The starting design is an antibody Fv against a FeoB-type G domain-containing protein from unclassified Candidatus Altiarchaeales. It holds the target's N-terminal segment between its heavy and light chains, with CDR-H2 resting against nearby strands. All structures and binding outcomes here are computer predictions, not measurements.

Target: MRCKMFKILLMGNPNVGKSVVFSRLTGANVVVSNYPGTTVDYTKGYMKIGGEEAEVIDVPGTFSLEPKDVAEEIALRMLKEEKPDVVIDVIDATKLERGLYLAFEIMERFNYPLIIDLNMWDMAVSKGIEIDLKKLREILGIPVIPTVAISGEGIKELTDMEKIKKVIMAKEKRPMHEHLGEILRRIDEEVVKNA

Starting design: VH: EVQLVQSGAEVKKPGESLKISCKGSGYTFDNAYIGWVRQMPGKGLEWMGIINPLTSSKRYSPSFQGQVTISADKSISTAYLQWSSLKASDTAMYYCARYYQSRSSDDDEDYWGQGTLVTVSS VL: QSVLTQPPSVSGAPGQRVTISCTGSSSNMGDDNDVHWYQQLPGTAPKLLIYGNNKRPSGVPDRFSGSKSGTSASLAITGLQSEDEADYYCQSEDVRQFAGVFGGGTKLTVL

The two are predicted to dock like this:
Amino acid sequence: MRCKMFKILLMGNPNVGKSVVFSRLTGANVVVSNYPGTTVDYTKGYMKIGGEEAEVIDVPGTFSLEPKDVAEEIALRMLKEEKPDVVIDVIDATKLERGLYLAFEIMERFNYPLIIDLNMWDMAVSKGIEIDLKKLREILGIPVIPTVAISGEGIKELTDMEKIKKVIMAKEKRPMHEHLGEILRRIDEEVVKNA
Amino acid sequence: EVQLVQSGAEVKKPGESLKISCKGSGYTFDNAYIGWVRQMPGKGLEWMGIINPLTSSKRYSPSFQGQVTISADKSISTAYLQWSSLKASDTAMYYCARYYQSRSSDDDEDYWGQGTLVTVSS
Amino acid sequence: QSVLTQPPSVSGAPGQRVTISCTGSSSNMGDDNDVHWYQQLPGTAPKLLIYGNNKRPSGVPDRFSGSKSGTSASLAITGLQSEDEADYYCQSEDVRQFAGVFGGGTKLTVL
């Protein structure tokens, strides 16, 4: 018997706090297993969005979708096979440019709705890194939500059904208007200010 | 070998309560939803609802919301369908099925219980 | 109330082709809704026959095929055999109600 369940892929670079974000979203309702035909672990869990249960899949951390190792190969397979309703890309706010590379590969290769979780926001503030969120959202054309996963700040906004609906409704294929290097240059010039 | 084994046939009177069961084996029970389907005598299949045994989260068809209770006990790999007060119109065959959440578009697994006949008559 | 519409019955001779239609609405059979087909032999539980509109599970002969266009789906059976005599159900999801929905069922008679 079959019925479609709302499905979220949680993606990001290694060591961006993605596992803490996952724990905040799913709590104790998790299952760990190997991805079929591999020895690579992945974790699946459940959360509520708008009163309905959603499945959350914790994708192995990767820097790119060009499969250079098993973890990158599995991340690419999961994007192809799981057919998520939304992708949440967790980015370390202190390494914004590096995190955006993966986000652009996802947007370039797939047509899934995307939300950026700009995690470790407290660390960025403490290092004097200023990020103009309004400008960043304008340049990227997608939701960007700052979080401090350890404290839980911003996690509730990640699961705001109205934001998710807006991203899903704006699912029209986005043409590549700017090269990644030009977008990163604009972000460095217009968005990020070191104190 | 994945199996869903349902409890035996029931003969009841209107107003009585009933709880029927569906026991899963051959897989990790918490990894899949369990759905319930009604088939009245000589009639078609009706989707009743589903439960996630891991979280106890459940959804009902509007036609069955408030009419039955779906539950699960993951410690014994068992899902339940329950009535607080049976009606003659509850006379039907009841099937449980493993509700598949595919990791791949090519997943073709399909598992159903053998059915539980419930007869409600005065 | 979401209900998928199927003909009550169809018939065919051995070796012939038959089709069974399944019609819904934009909320249960739109572009984002997959249709699945089940076979139910007398006295048995339903068995998955087609999933994801047109995919066959392992062990289902290729003489069974499915298609979907607009808010309508079709199951085709070629090379009809006597063991194909059964009830056939389509199934989808209603996105407004977040619930599964079956068609009314079609009785196939092999002449």

Numbering runs sequentially along each chain, and binder residues are marked heavy or light. Target M1 nestles among heavy V37, W47, Y99 and W112, while target R2 lies against light H36 and Y51. Heavy Y33, N52 and T55 hydrogen-bond to target E53. Each mutant is built on and compared with the template, the best design so far.

## Mutant 1

Q: Heavy N52 hydrogen-bonds to target E53. What does N to S at position 52 do?

A: Predicted affinity falls sharply, and no reliable pose emerges. Serine is probably too short to reach the carboxylate.

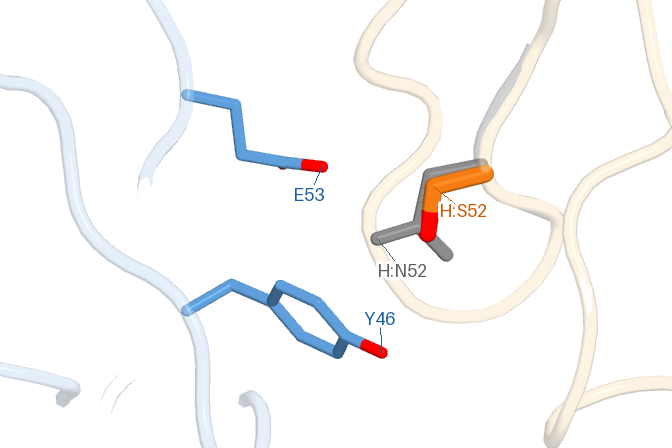
Heavy N to S at position 52, overlaid on the template's pose near target Y46 and E53, with the old side chain gray, the new orange and the target blue. Here and below, any dashes link polar atoms that lie close in one sampled model; the text follows the consensus of the predictions, so the two can differ.

## Mutant 2

Q: Heavy G35 grazes target M1, and heavy R103 grazes target P36, E81 and E82. What about G to M at position 35 with R to T at 103?

A: This is a poorer predicted binder, with an uncertain pose. Methionine may crowd target M1, though neither edit is tested alone.

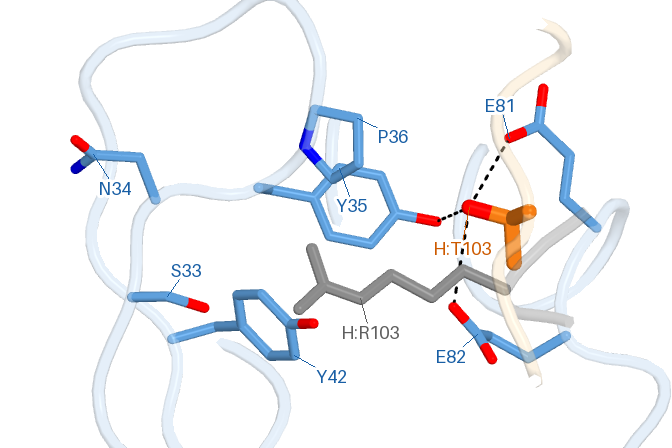
Heavy R to T at position 103, near target P36, E81 and E82.

## Mutant 3

Q: Heavy R103 brushes the target, while heavy D106 makes no lasting contact. How does R to Y at position 103 fare with D to K at 106?

A: Predicted binding is improved, and both edits enter the template. Heavy Y103 rests on target E82 and hydrogen-bonds to it through the backbone. Heavy K106 stays free, but its charge might suit the acidic target helix, so either edit could be responsible.

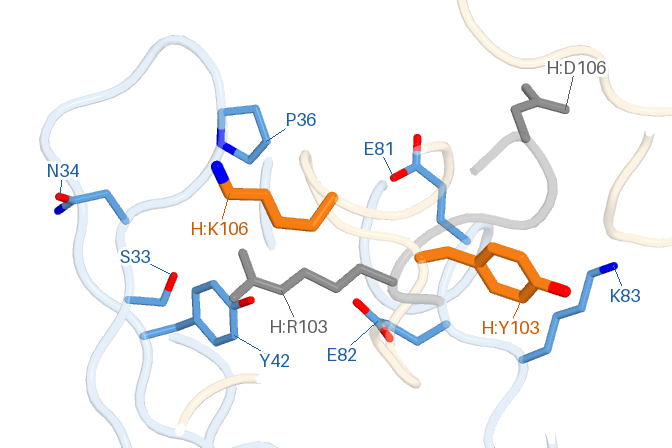
Heavy R to Y at position 103 and D to K at 106, with target E81, E82 and K83.

## Mutant 4

Q: Heavy Y103 contacts target E82, and heavy S105 has no steady partner. What follows from Y to G at position 103 with S to V at 105?

A: The pair is predicted to be neutral, so the template stays. The heavy G103 backbone hydrogen-bonds to target Y42, and heavy V105 skims target P36. The tyrosine ring appears dispensable.

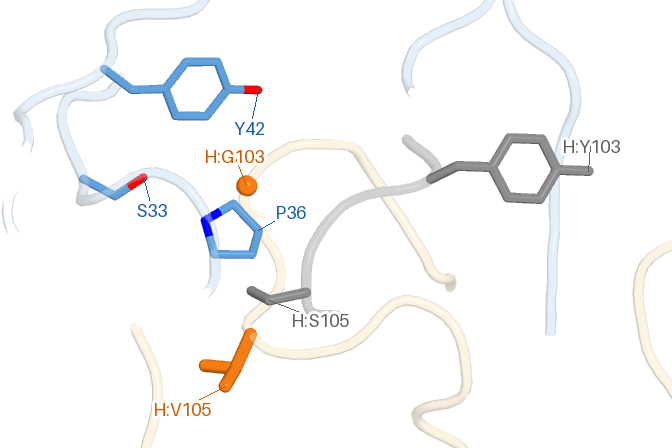
Heavy Y to G at position 103 and S to V at 105, near target S33, P36 and Y42, with the template overlaid on the new pose.

## Mutant 5

Q: Heavy D30 grazes target V31, and heavy R59 leans on target M5. What about D to S at position 30 with R to L at 59?

A: Predicted binding is reduced. Heavy S30 keeps its faint contact, while heavy L59 only brushes target C3 and M5. Losing arginine's reach is a plausible cause.

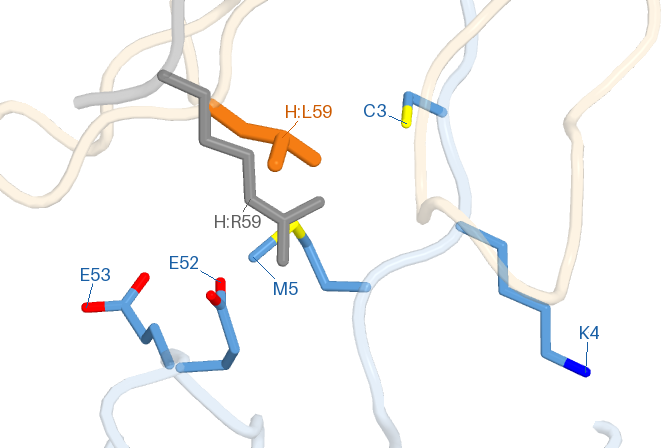
Heavy R to L at position 59, near target C3, M5 and E52.

## Mutant 6

Q: Heavy S57 hydrogen-bonds to target K48, and heavy Y99 contacts target M1, R2 and C3. How does S to L at position 57 fare with Y to K at 99?

A: The pair is predicted to be strongly deleterious and yields no dependable pose. Burying lysine beside target M1 and R2 may be costly, and leucine cannot make serine's hydrogen bond.

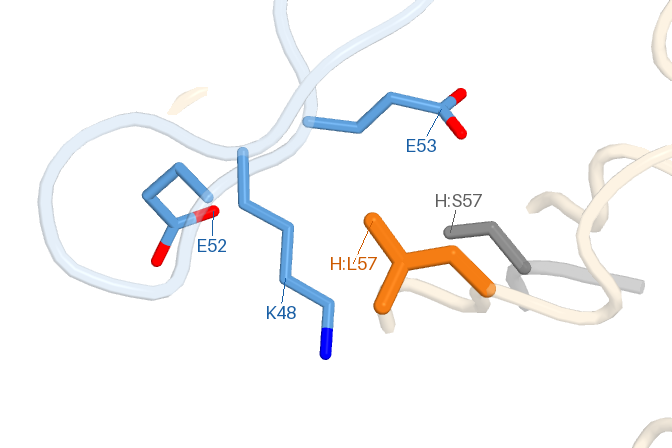
Heavy S to L at position 57, near target K48, E52 and E53.

## Mutant 7

Q: Heavy R59 lies against target M5, and heavy D110 just reaches target M1. What does R to K at position 59 do with D to R at 110?

A: Predicted affinity falls steeply, leaving the pose unresolved. Reversing a charge near the target's positive N-terminus could be repulsive, although the lysine may also contribute.

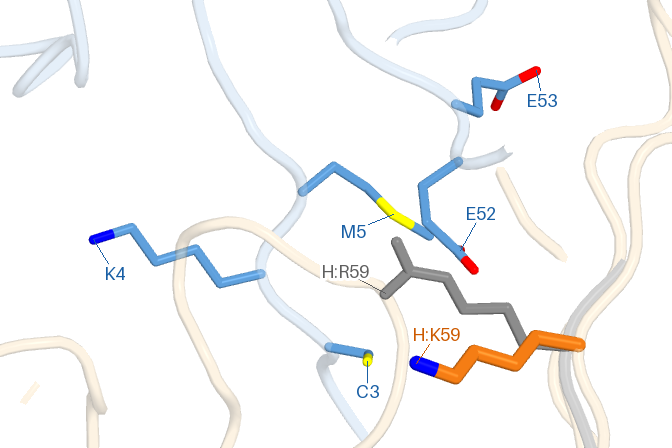
Heavy R to K at position 59, overlaid on the template's pose near target M5 and E52.

## Mutant 8

Q: Heavy L54 sits against target N29, V30 and Y46. What about L to V at position 54?

A: The mutant is a far poorer predicted binder and cannot be placed reliably. Valine is also hydrophobic, but probably too short to fill this patch.

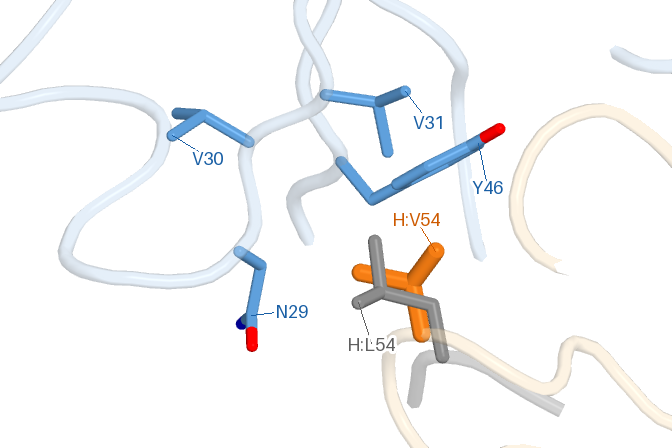
Heavy L to V at position 54, near target N29, V30, V31 and Y46.

## Mutant 9

Q: Heavy N52 contacts target Y46 and E53, and heavy Q101 touches target M5. What follows from N to Y at position 52 with Q to K at 101?

A: Predicted binding is greatly reduced, with no trustworthy pose. Since serine also fares badly at heavy position 52, a disrupted bond to target E53 seems likely, though the lysine may add harm.

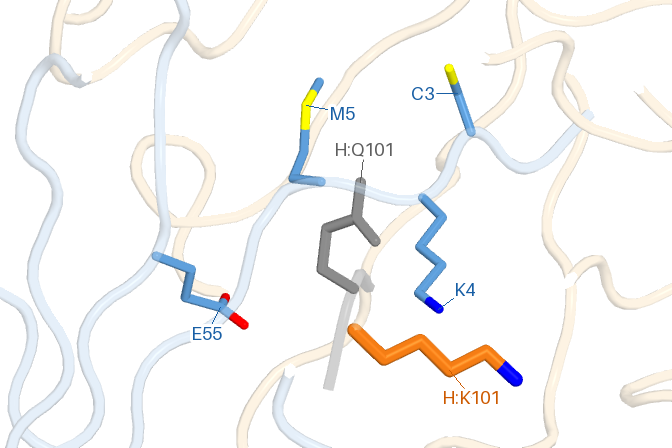
Heavy Q to K at position 101, overlaid on the template's pose near target M5 and E55.

## Mutant 10

Q: Heavy T55 hydrogen-bonds to target E53, and light H36 flanks target R2. How does T to L at heavy position 55 fare with H to E at light position 36?

A: Together they are predicted to be severely deleterious, and no clear pose forms. Leucine lacks threonine's hydroxyl, and glutamate may fit poorly between the chains despite the nearby arginine.

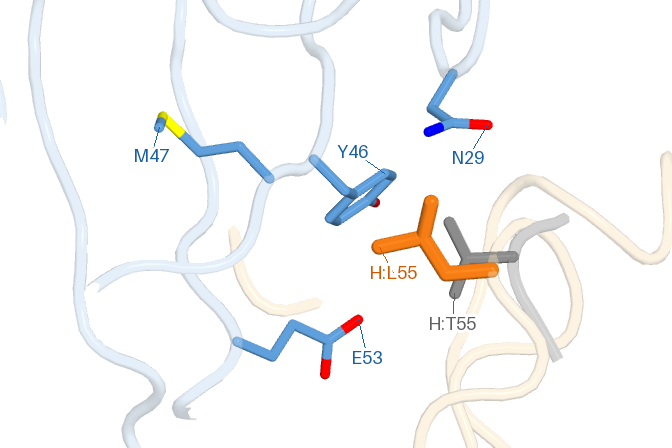
Heavy T to L at position 55, near target N29, Y46 and E53.

## Mutant 11

Q: Heavy Q101 touches target M5, and heavy Y103 meets target E82. What about Q to E at position 101 with Y to R at 103?

A: Predicted binding is essentially unchanged, and neither edit is kept. Heavy E101 lies against target M5 and K7, and heavy R103 against target E82. Complementary charges may offset the lost backbone bond.

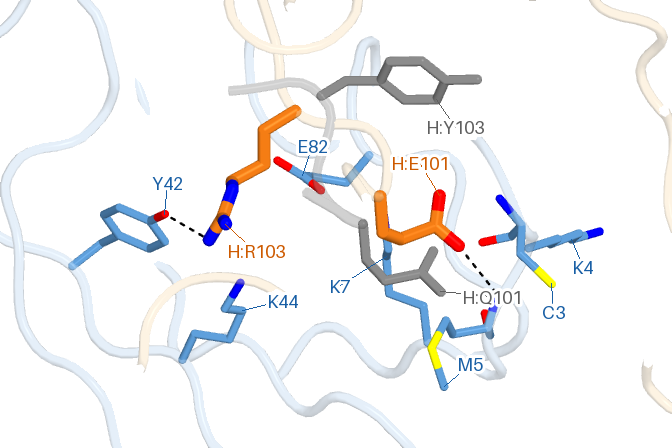
Heavy Q to E at position 101 and Y to R at 103, near target M5, K7 and E82.

## Mutant 12

Q: Heavy D110 grazes target M1, and light E93 contacts target C3 and K4. What does D to N at heavy position 110 do with E to D at light position 93?

A: Predicted affinity holds about level, and the template stands. Light D93 preserves the hydrogen bond to the target K4 backbone, while heavy N110 has no lasting contact. Both edits seem mild enough to be accommodated.

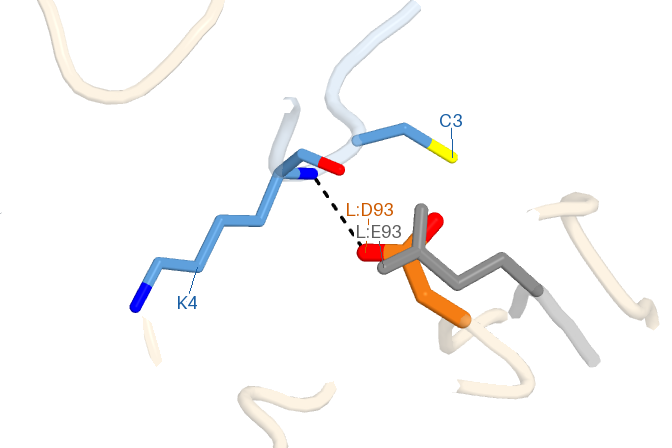
Light E to D at position 93, near target C3 and K4.

## Mutant 13

Q: Heavy Y99 touches target M1 and R2 and bonds to the C3 backbone, while light V95 has no steady partner. What about Y to L at heavy position 99 with V to N at light position 95?

A: Predicted affinity rises, making this the template. Heavy L99 retains only target M1, and light N95 remains free. These contacts do not explain the gain.

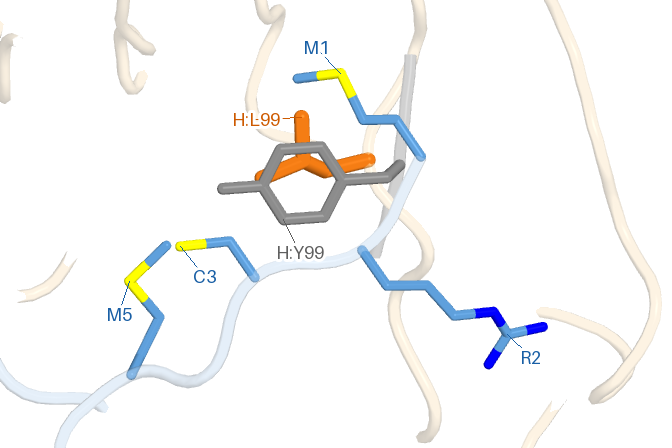
Heavy Y to L at position 99, near target M1, R2 and C3.

## Mutant 14

Q: Light G100 scarcely reaches target C3. What follows from G to A at position 100?

A: The edit is predicted to be beneficial and joins the template. Light A100 now presses against target C3, as does heavy I50. The added methyl group probably fills a small gap.

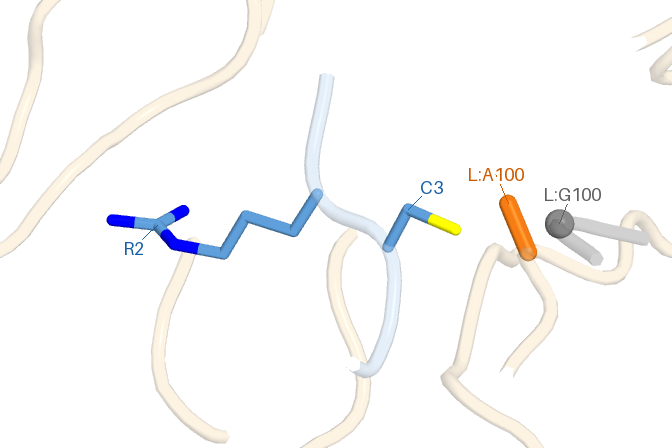
Light G to A at position 100, near target R2 and C3.

## Mutant 15

Q: Heavy S57 bonds to target K48, and heavy L99 touches target M1 and C3. How does S to F at position 57 fare with L to N at 99?

A: The pair is predicted to be neutral and is not kept. Heavy F57 lies across target E52 and E53, and heavy N99 hydrogen-bonds to the target C3 backbone. New contacts may balance those lost.

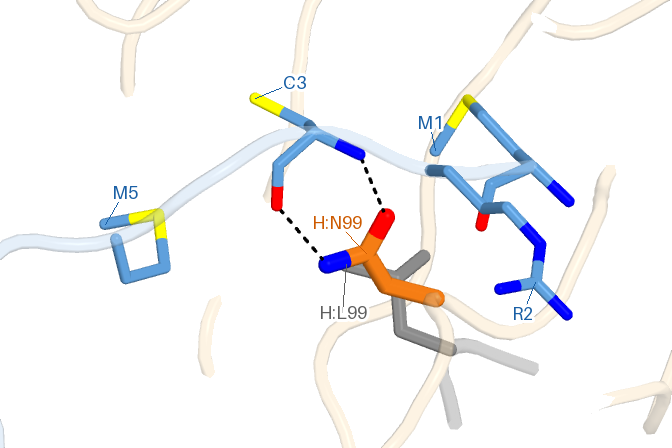
Heavy L to N at position 99, near target M1 and C3.

## Mutant 16

Q: Heavy L99 touches target M1 and C3, while heavy Y103 spans target Y35, P36, Y42, M78 and E82 and bonds to E81. What about L to Y at position 99 with Y to P at 103?

A: Predicted binding is about unchanged, so the template remains. Heavy Y99 adds target R2, and heavy P103 keeps target Y35, Y42 and E82. Both positions appear tolerant.

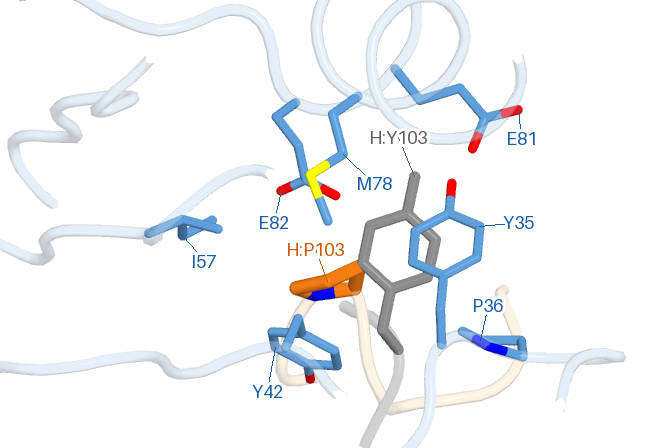
Heavy Y to P at position 103, near target Y35, Y42 and E82.

## The resulting design

The best design is mutant 14, a far better predicted binder than the start. It carries heavy L99, Y103 and K106 with light N95 and A100.

Final design: VH: EVQLVQSGAEVKKPGESLKISCKGSGYTFDNAYIGWVRQMPGKGLEWMGIINPLTSSKRYSPSFQGQVTISADKSISTAYLQWSSLKASDTAMYYCARLYQSYSSKDDEDYWGQGTLVTVSS VL: QSVLTQPPSVSGAPGQRVTISCTGSSSNMGDDNDVHWYQQLPGTAPKLLIYGNNKRPSGVPDRFSGSKSGTSASLAITGLQSEDEADYYCQSEDNRQFAAVFGGGTKLTVL

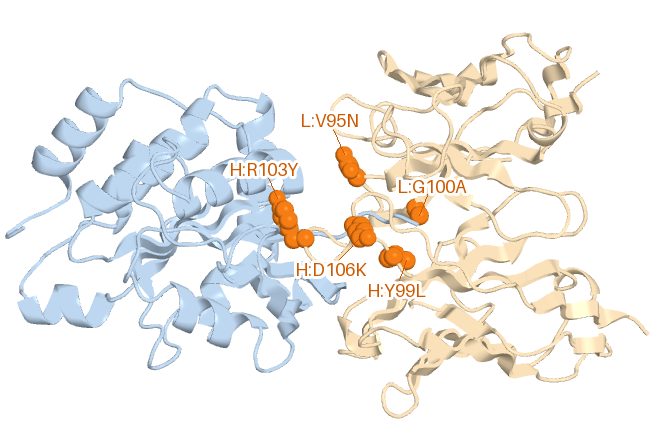
The final complex, with the target pale blue, the binder pale orange and side chains that differ from the start as orange spheres.

The predictions favor a snug, largely hydrophobic pocket for target M1, C3 and M5, lined by heavy V37, W47, I50, L99 and W112. Alanine at light position 100 is the only edit with an isolated predicted benefit. Heavy Y100 and light Y38, Q91 and E93 secure the target's backbone with hydrogen bonds.

In CDR-H2, they favor compact hydrogen-bond donors facing target E53, namely heavy N52 and probably T55, plus leucine at heavy position 54 and probably arginine at 59. Within paired edits, heavy position 99 accepts leucine, tyrosine or asparagine, and 103 accepts very different residues despite its broad contacts.

The clearest things to avoid are shorter side chains at heavy positions 52 and 54. Paired edits also caution against bulk at heavy position 35 and positive charge at heavy 99 or 110, beside the target's N-terminus.